# Fitting an antibody to a DinB family protein

The site on this DinB family protein poses a mixed chemical problem. Its helices, strands and loops place greasy side chains beside charged groups and exposed backbone. A binder has to cover the nonpolar patches without stripping water from polar atoms that it cannot partner.

The target sequence: MISYQVQSEKGFTDKIGELVCMLEHSRAVTITEVAELTQEELDECESGGNSIGMLLSHIAAIEYVHQVISFEHRDLTEEEMEEWGPALELGEKAQQKYHSLSIDEYLDVMEAIRDQTLELLKEKDDAWLYENREWPNGVSYNPYYLWFHVMEDEISHRGQIRSKLRAWNNKAAL

The starting antibody Fv: VH: QITLKESGPTLVKPTQTLTLTCTFSGFSFSIYSVELSWIRQPPGKALEWLASILFIEFDDYNPSLKSRLTVTKDTSKNQVVLTMTNMDPVDTATYYCARIDKRAFDYWGQGTLVTVSS VL: DIQMTQSPSSLSTSVGDRVTITCRASQDISKYLAWYQQKPGKAPKLLIYDASTLESGVASRFSGSGSGTDFTFTISSLQPEDVATYFCQQGGDILTTFGQGTKLEIK

Every structure and binding outcome here is computed, not measured. Numbering runs sequentially along each chain and follows no antibody scheme. Binder residues are marked heavy or light, and unmarked residues belong to the target. Each trial alters the best design so far, called the incumbent.

## Trial 1: heavy S to T at position 30 and R to Y at position 103

Problem: Heavy S30, in CDR-H1, hydrogen-bonds to D75. Heavy R103, in CDR-H3, forms a salt bridge with E134 and hydrogen-bonds to the backbone of P136 and G138. With both replaced, how would affinity compare?

Solution: Predicted affinity is lower, and the incumbent stays. The variant cannot be placed reliably on the target. Losing the salt bridge is a plausible cause, but neither change is isolated.

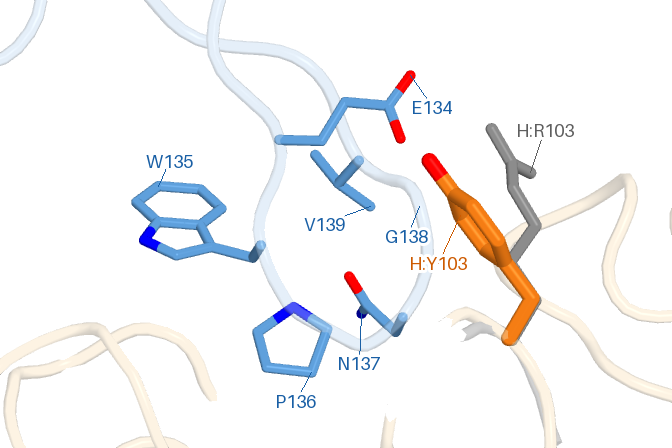
Heavy R to Y at position 103, overlaid on the earlier pose near E134 and P136, with the old side chain gray, the new orange and target residues blue. The close-ups each come from a single predicted structure, whose polar contacts are dashed; only those that persist from model to model count as bonds in the text.

## Trial 2: heavy R to T at position 103 and light I to K at position 94

Problem: Heavy R103 pairs with E134, while light I94, in CDR-L3, rests against V139. Would threonine and lysine make binding worse or better?

Solution: Worse, by prediction, so neither is kept. The pose is again uncertain. Giving up a charge pair and a nonpolar contact together may be too costly.

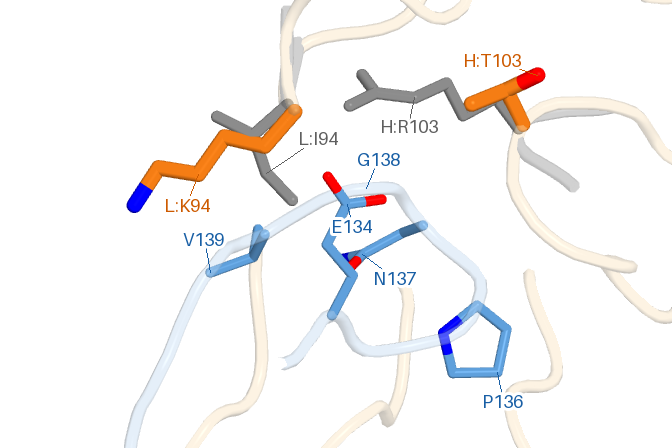
Heavy R to T at position 103 and light I to K at position 94, overlaid on the earlier pose near E134 and V139.

## Trial 3: heavy E to L at position 35

Problem: Heavy E35, in CDR-H1, touches N137 and hydrogen-bonds to it. Is the leucine variant a stronger binder?

Solution: Yes, it is predicted to be stronger and becomes the incumbent. Leucine lies against both P136 and N137, although heavy F58 loses contact with Y145. A nonpolar side chain probably suits the proline ring and avoids the cost of partly burying a charge.

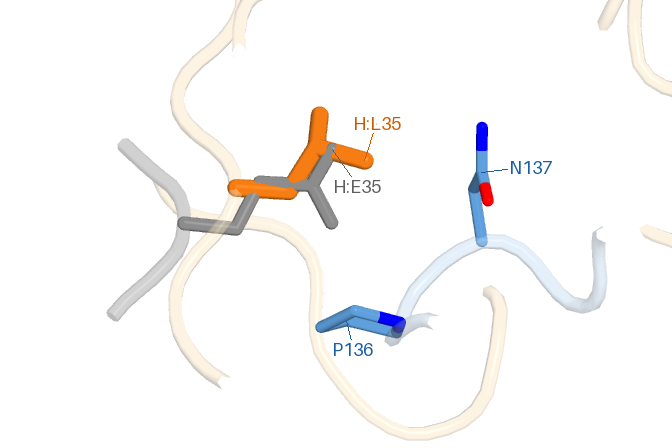
Heavy E to L at position 35, beside P136 and N137.

## Trial 4: heavy I to N at position 56

Problem: Heavy I56, in CDR-H2, only grazes H66 and H149. Would asparagine make a stronger or weaker candidate?

Solution: Neither, it seems: modelled binding is about the same, and isoleucine stays. Asparagine just brushes W135, so probably neither residue contributes much in this pose.

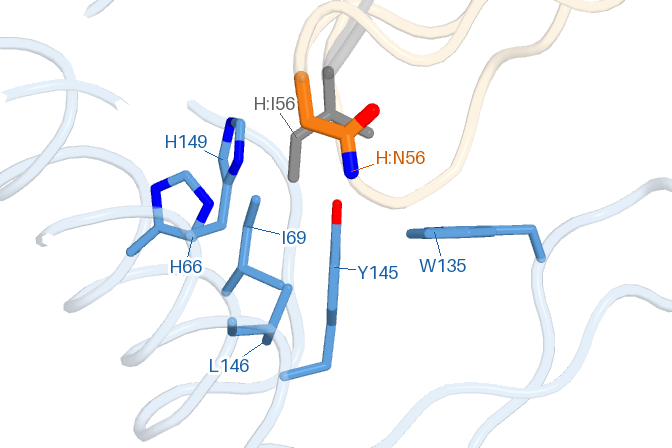
Heavy I to N at position 56, with H66, W135 and H149.

## Trial 5: heavy Y to I at position 32 and R to S at position 103

Problem: Heavy Y32, in CDR-H1, contacts I69, H73, R74 and D75, and heavy R103 still pairs with E134. Does this variant outperform the incumbent?

Solution: No, it is predicted to underperform and is dropped. Isoleucine keeps those contacts except H73. Serine bonds to the backbone of P136 and G138 but cannot form the salt bridge. Suspicion again falls on losing arginine, though that change is never made alone.

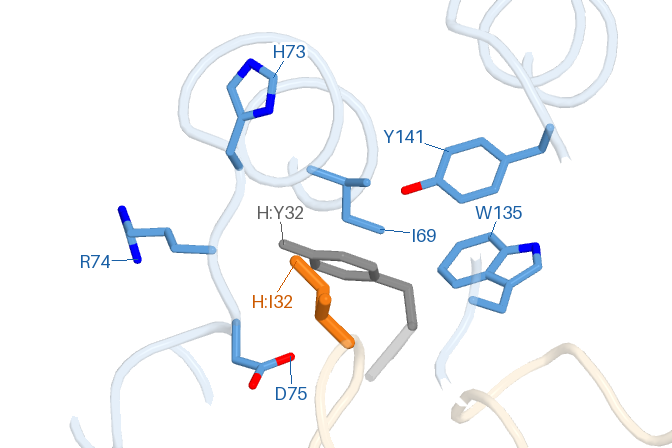
Heavy Y to I at position 32, with I69, H73, R74 and D75.

## Trial 6: heavy I to M at position 100 and K to S at position 102

Problem: In CDR-H3, heavy I100 sits against P136 and N137, and heavy K102 shares a backbone hydrogen bond with P136. Do these changes push affinity up or down?

Solution: Up, in the prediction, and both carry forward. Methionine keeps the same partners, while serine hardly reaches P136. Elsewhere, heavy F29 meets E78, the heavy S33 backbone bonds to D75, and heavy I31 leaves V65. Flexible methionine may fit more comfortably, but either change could be responsible.

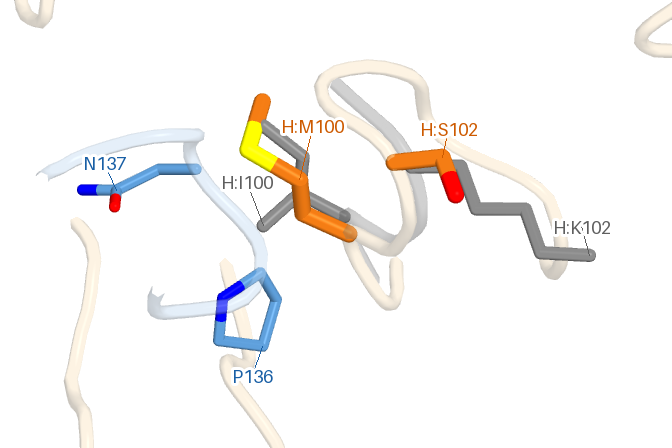
Heavy I to M at position 100 and K to S at position 102, beside P136 and N137.

## Trial 7: heavy L to N at position 35

Problem: Heavy L35 covers P136 and N137. Imagine asparagine there, similar in size but polar. How would affinity compare?

Solution: Computed affinity is far lower, so leucine stays. Asparagine scarcely touches either residue, and the contacts just gained by heavy F29 and heavy S33 disappear. This suggests that nonpolar packing here helps seat the whole loop.

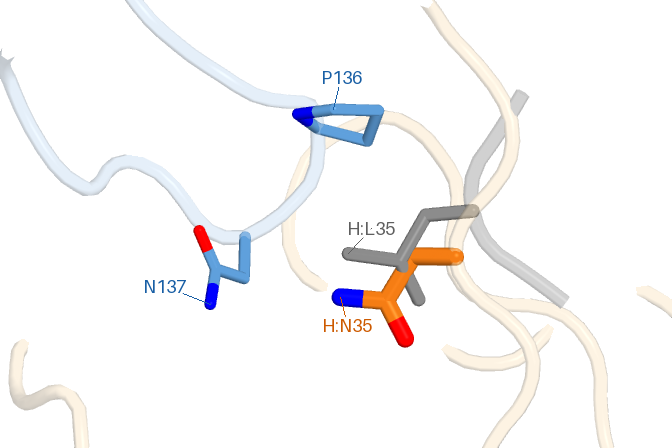
Heavy L to N at position 35, beside P136 and N137.

## Trial 8: heavy L to Y at position 35

Problem: Tyrosine would bring a ring and a hydroxyl to where heavy L35 meets P136 and N137. Would binding be worse or better?

Solution: Modelled binding is worse, and leucine remains. Tyrosine keeps both partners and hydrogen-bonds to N137, while heavy I31 regains V65 and heavy F29 loses E78. Glutamate also bonds to N137 and also trails leucine, so a compact nonpolar fit seems to matter more than that bond.

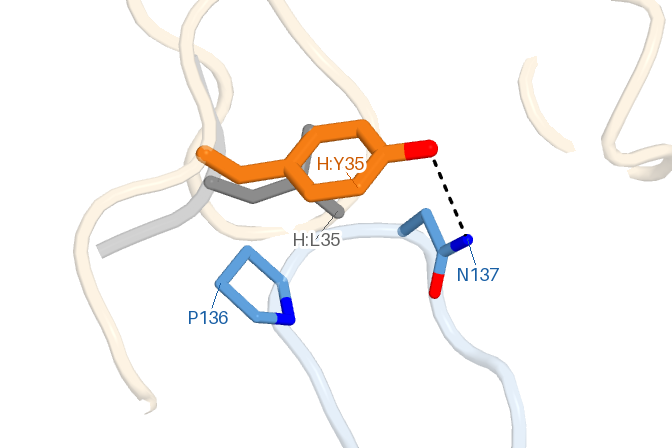
Heavy L to Y at position 35, beside P136 and N137.

## Trial 9: heavy Y to T at position 32

Problem: Heavy Y32 now lies against D75, L76, M81 and L88, with a backbone hydrogen bond to D75. Is the threonine variant stronger?

Solution: Yes, by prediction, and it becomes the incumbent. Threonine keeps the backbone bond, adds a side-chain bond to D75 and touches I69. Heavy I31 gains V65 and heavy S76 bonds to K93, while heavy F29 leaves E78. A short side chain with a hydroxyl may let the loop settle better around D75.

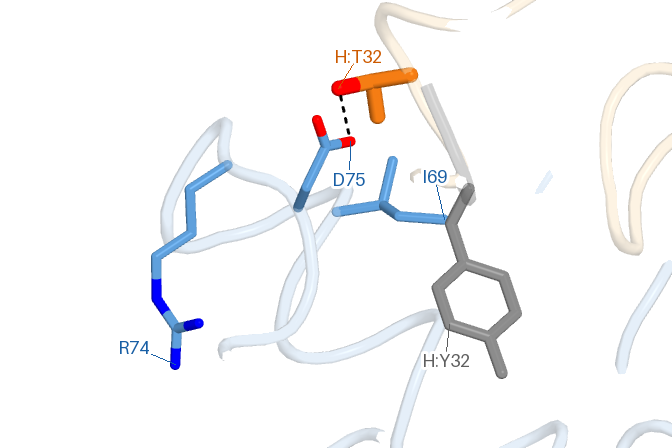
Heavy Y to T at position 32, with the old binder overlaid on the new pose near I69, R74 and D75.

## Trial 10: heavy I to D at position 56

Problem: Heavy I56 now nestles among I62, V65 and L88. Does aspartate push affinity up or down?

Solution: Predicted affinity goes down, and isoleucine stays. Aspartate keeps I62 and hydrogen-bonds to H149, but loses V65 and L88 and approaches the negative D153. The bonds from heavy S76 to K93 and heavy R103 to G138 also go. Lost packing and repulsion probably outweigh the new bonds.

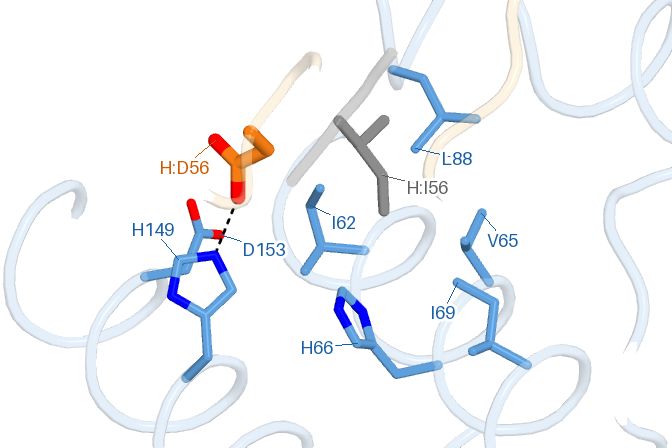
Heavy I to D at position 56, with I62, V65, L88, H149 and D153.

## Trial 11: heavy S to D at position 33

Problem: Heavy S33, in CDR-H1, hydrogen-bonds to D75. Would aspartate make a stronger or weaker candidate?

Solution: Stronger, the prediction suggests, and the change is kept. Aspartate sits against D75, a meeting of like charges that does not explain the gain. A new salt bridge between framework residue heavy D74 and the target's K93 may compensate.

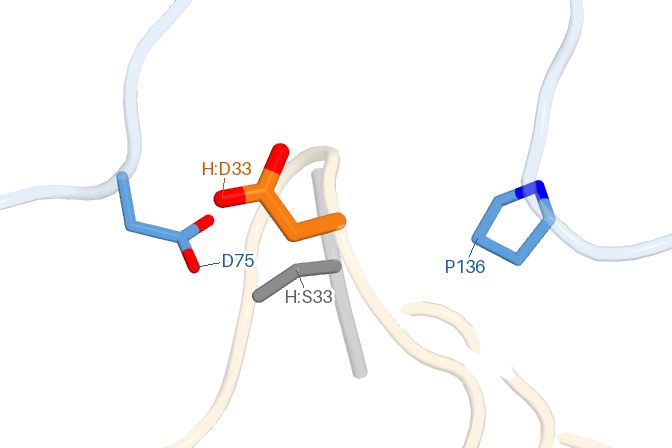
Heavy S to D at position 33, with D75 and P136.

## Trial 12: heavy F to W at position 29

Problem: Heavy F29, in CDR-H1, makes only glancing contact with M81. Does a larger ring move affinity up or down?

Solution: Down, as computed, so phenylalanine stays. Tryptophan also just skims M81, and heavy D33 no longer presses against D75. The extra bulk may disturb the loop without adding useful contact.

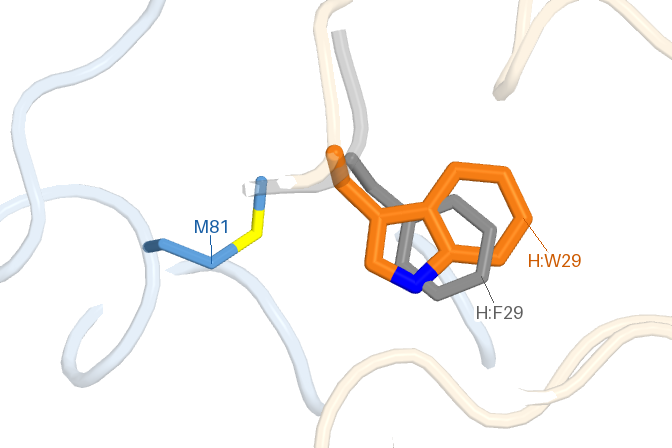
Heavy F to W at position 29, near M81.

## Trial 13: heavy I to N at position 56

Problem: In the present incumbent, heavy I56 leans on L88. Imagine the change from trial 4 in this setting. How would affinity compare?

Solution: Predicted affinity is far lower, and the incumbent holds. Asparagine only brushes W135 and H149, heavy T32 loses its backbone bond to D75, and heavy E57 leaves H66. Isoleucine now has a nonpolar partner, which probably explains why a once neutral change has become costly.

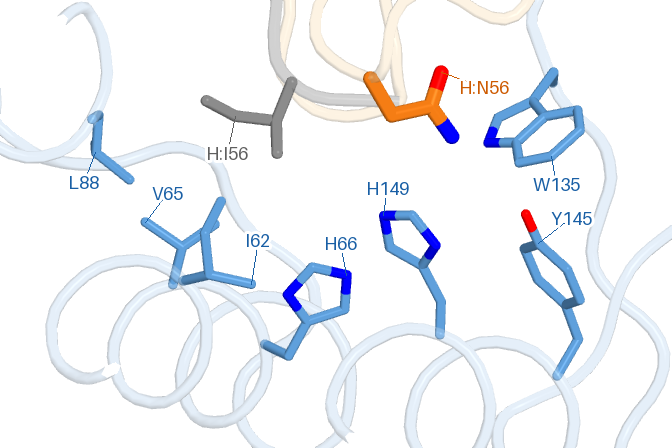
Heavy I to N at position 56, with L88, W135 and H149.

## Trial 14: heavy E to Y at position 57

Problem: Heavy E57, in CDR-H2, hydrogen-bonds to H66 and lies against H66 and W135. Would tyrosine make binding worse or better?

Solution: Worse, by prediction, so glutamate stays. Tyrosine keeps those contacts and adds Y145, L146 and H149. However, packing is lost between heavy I31 and L76, heavy D33 and D75, and heavy I56 and L88. Accommodating the ring seems to cost more elsewhere than it gains locally.

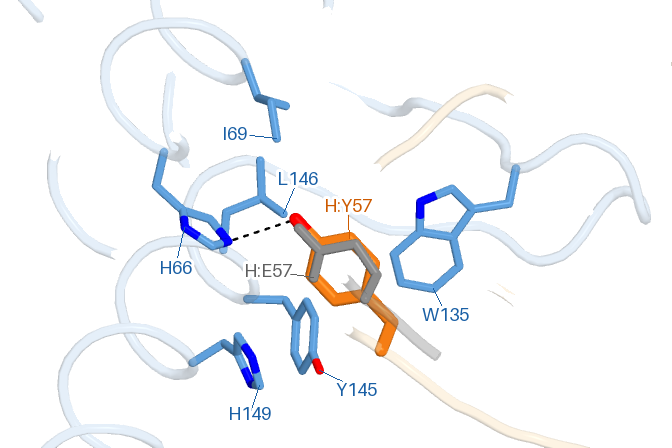
Heavy E to Y at position 57, with H66, W135, Y145, L146 and H149.

## Trial 15: light I to T at position 94

Problem: Light I94 rests on V139. Is a variant with the smaller, more polar threonine a stronger binder?

Solution: No, it is predicted to be weaker and is set aside. Threonine hardly reaches N137 or V139. Heavy L54 gains P136, but heavy D33 and heavy E57 lose packing against D75 and H66, respectively. Valine probably needs the larger nonpolar partner.

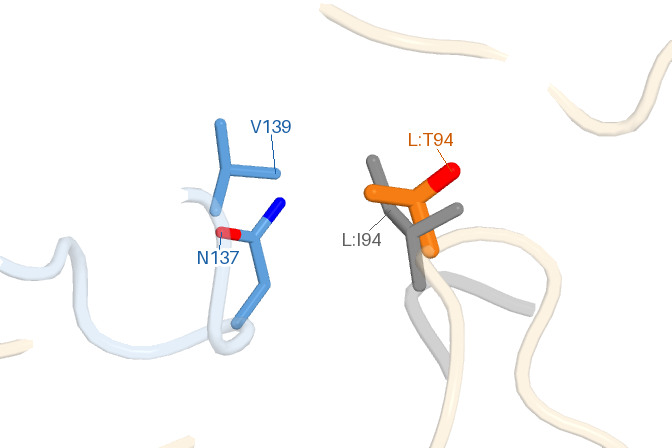
Light I to T at position 94, with N137 and V139.

## Trial 16: heavy I to S at position 31 and F to W at position 55

Problem: Heavy I31, in CDR-H1, touches V65, I69, D75 and L76, and its backbone bonds to D75. Heavy F55, in CDR-H2, covers M81 and L88. Would replacing both give a stronger or weaker candidate?

Solution: Much weaker, as modelled, and neither change is kept. Serine merely grazes D75, tryptophan shifts to V65, and heavy S30 loses its bond to D75. Both nonpolar patches are disturbed, so the blame cannot be divided.

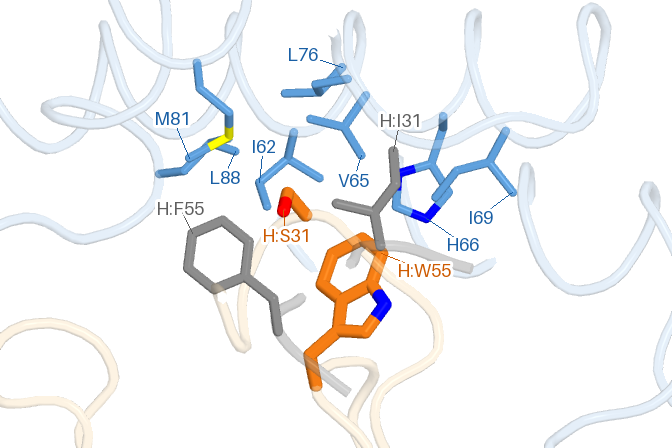
Heavy I to S at position 31 and F to W at position 55, with V65, I69, L76, M81 and L88.

## Trial 17: heavy I to S at position 31 and E to Y at position 57

Problem: Heavy I31 spans V65, I69, D75 and L76, while heavy E57 meets H66 and W135. Does this variant outperform the incumbent?

Solution: No, it is predicted to fall far short, and the incumbent stays. Tyrosine makes the same contacts as in trial 14. Serine bonds to D75 but abandons the nonpolar residues, and heavy S30 and heavy T32 lose their bonds to D75. Since tyrosine alone costs less, losing isoleucine probably accounts for the extra damage.

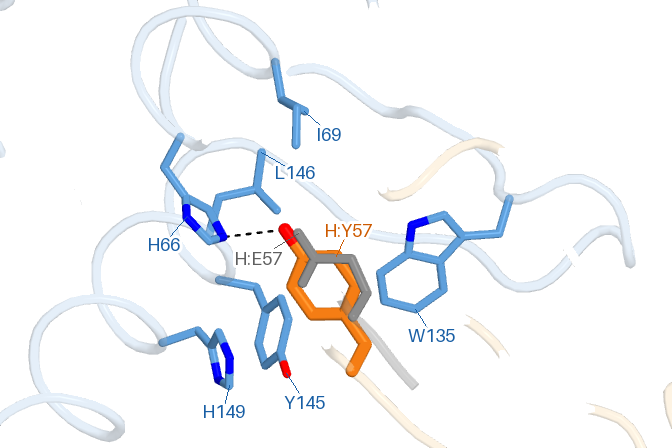
Heavy E to Y at position 57, with H66, W135, Y145 and H149.

## The final design

The best design comes from trial 11 and is predicted to bind far better than the start. Its changes are all in the heavy chain: Y to T at position 32, S to D at position 33, E to L at position 35, I to M at position 100 and K to S at position 102.

Its sequence: VH: QITLKESGPTLVKPTQTLTLTCTFSGFSFSITDVLLSWIRQPPGKALEWLASILFIEFDDYNPSLKSRLTVTKDTSKNQVVLTMTNMDPVDTATYYCARMDSRAFDYWGQGTLVTVSS VL: DIQMTQSPSSLSTSVGDRVTITCRASQDISKYLAWYQQKPGKAPKLLIYDASTLESGVASRFSGSGSGTDFTFTISSLQPEDVATYFCQQGGDILTTFGQGTKLEIK

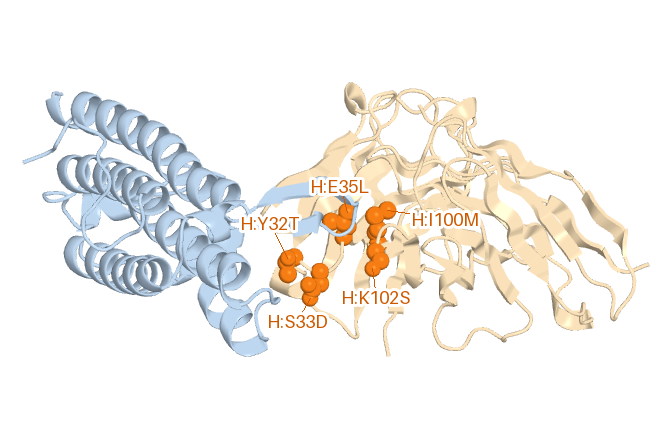
The whole final complex, with the target pale blue, the binder pale orange and side chains that differ from the start as orange spheres.

## What this target wants

The predictions favor nonpolar side chains on the greasy patches: heavy I31 against V65, I69 and L76, heavy F55 and heavy I56 around L88, and light I94 on V139. At P136 and N137 they favor leucine at heavy position 35, alongside heavy M100, whose benefit is seen only together with heavy S102. Heavy L54 and heavy F58 cover W135, though neither is varied.

Around that packing, the favored design offers D75 small polar residues at heavy positions 30, 32 and 33, including an aspartate whose advantage remains unclear. Heavy E57 hydrogen-bonds to H66, heavy R103 supplies a positive charge for E134, and heavy framework positions 74 to 76 meet E89 and K93.

The predictions argue against polar replacements at heavy positions 31, 35 and 56 or light position 94, against larger rings at heavy positions 29, 35 and 57, and probably against removing heavy R103. An added contact appears worthwhile only if the rest of the interface can accommodate it.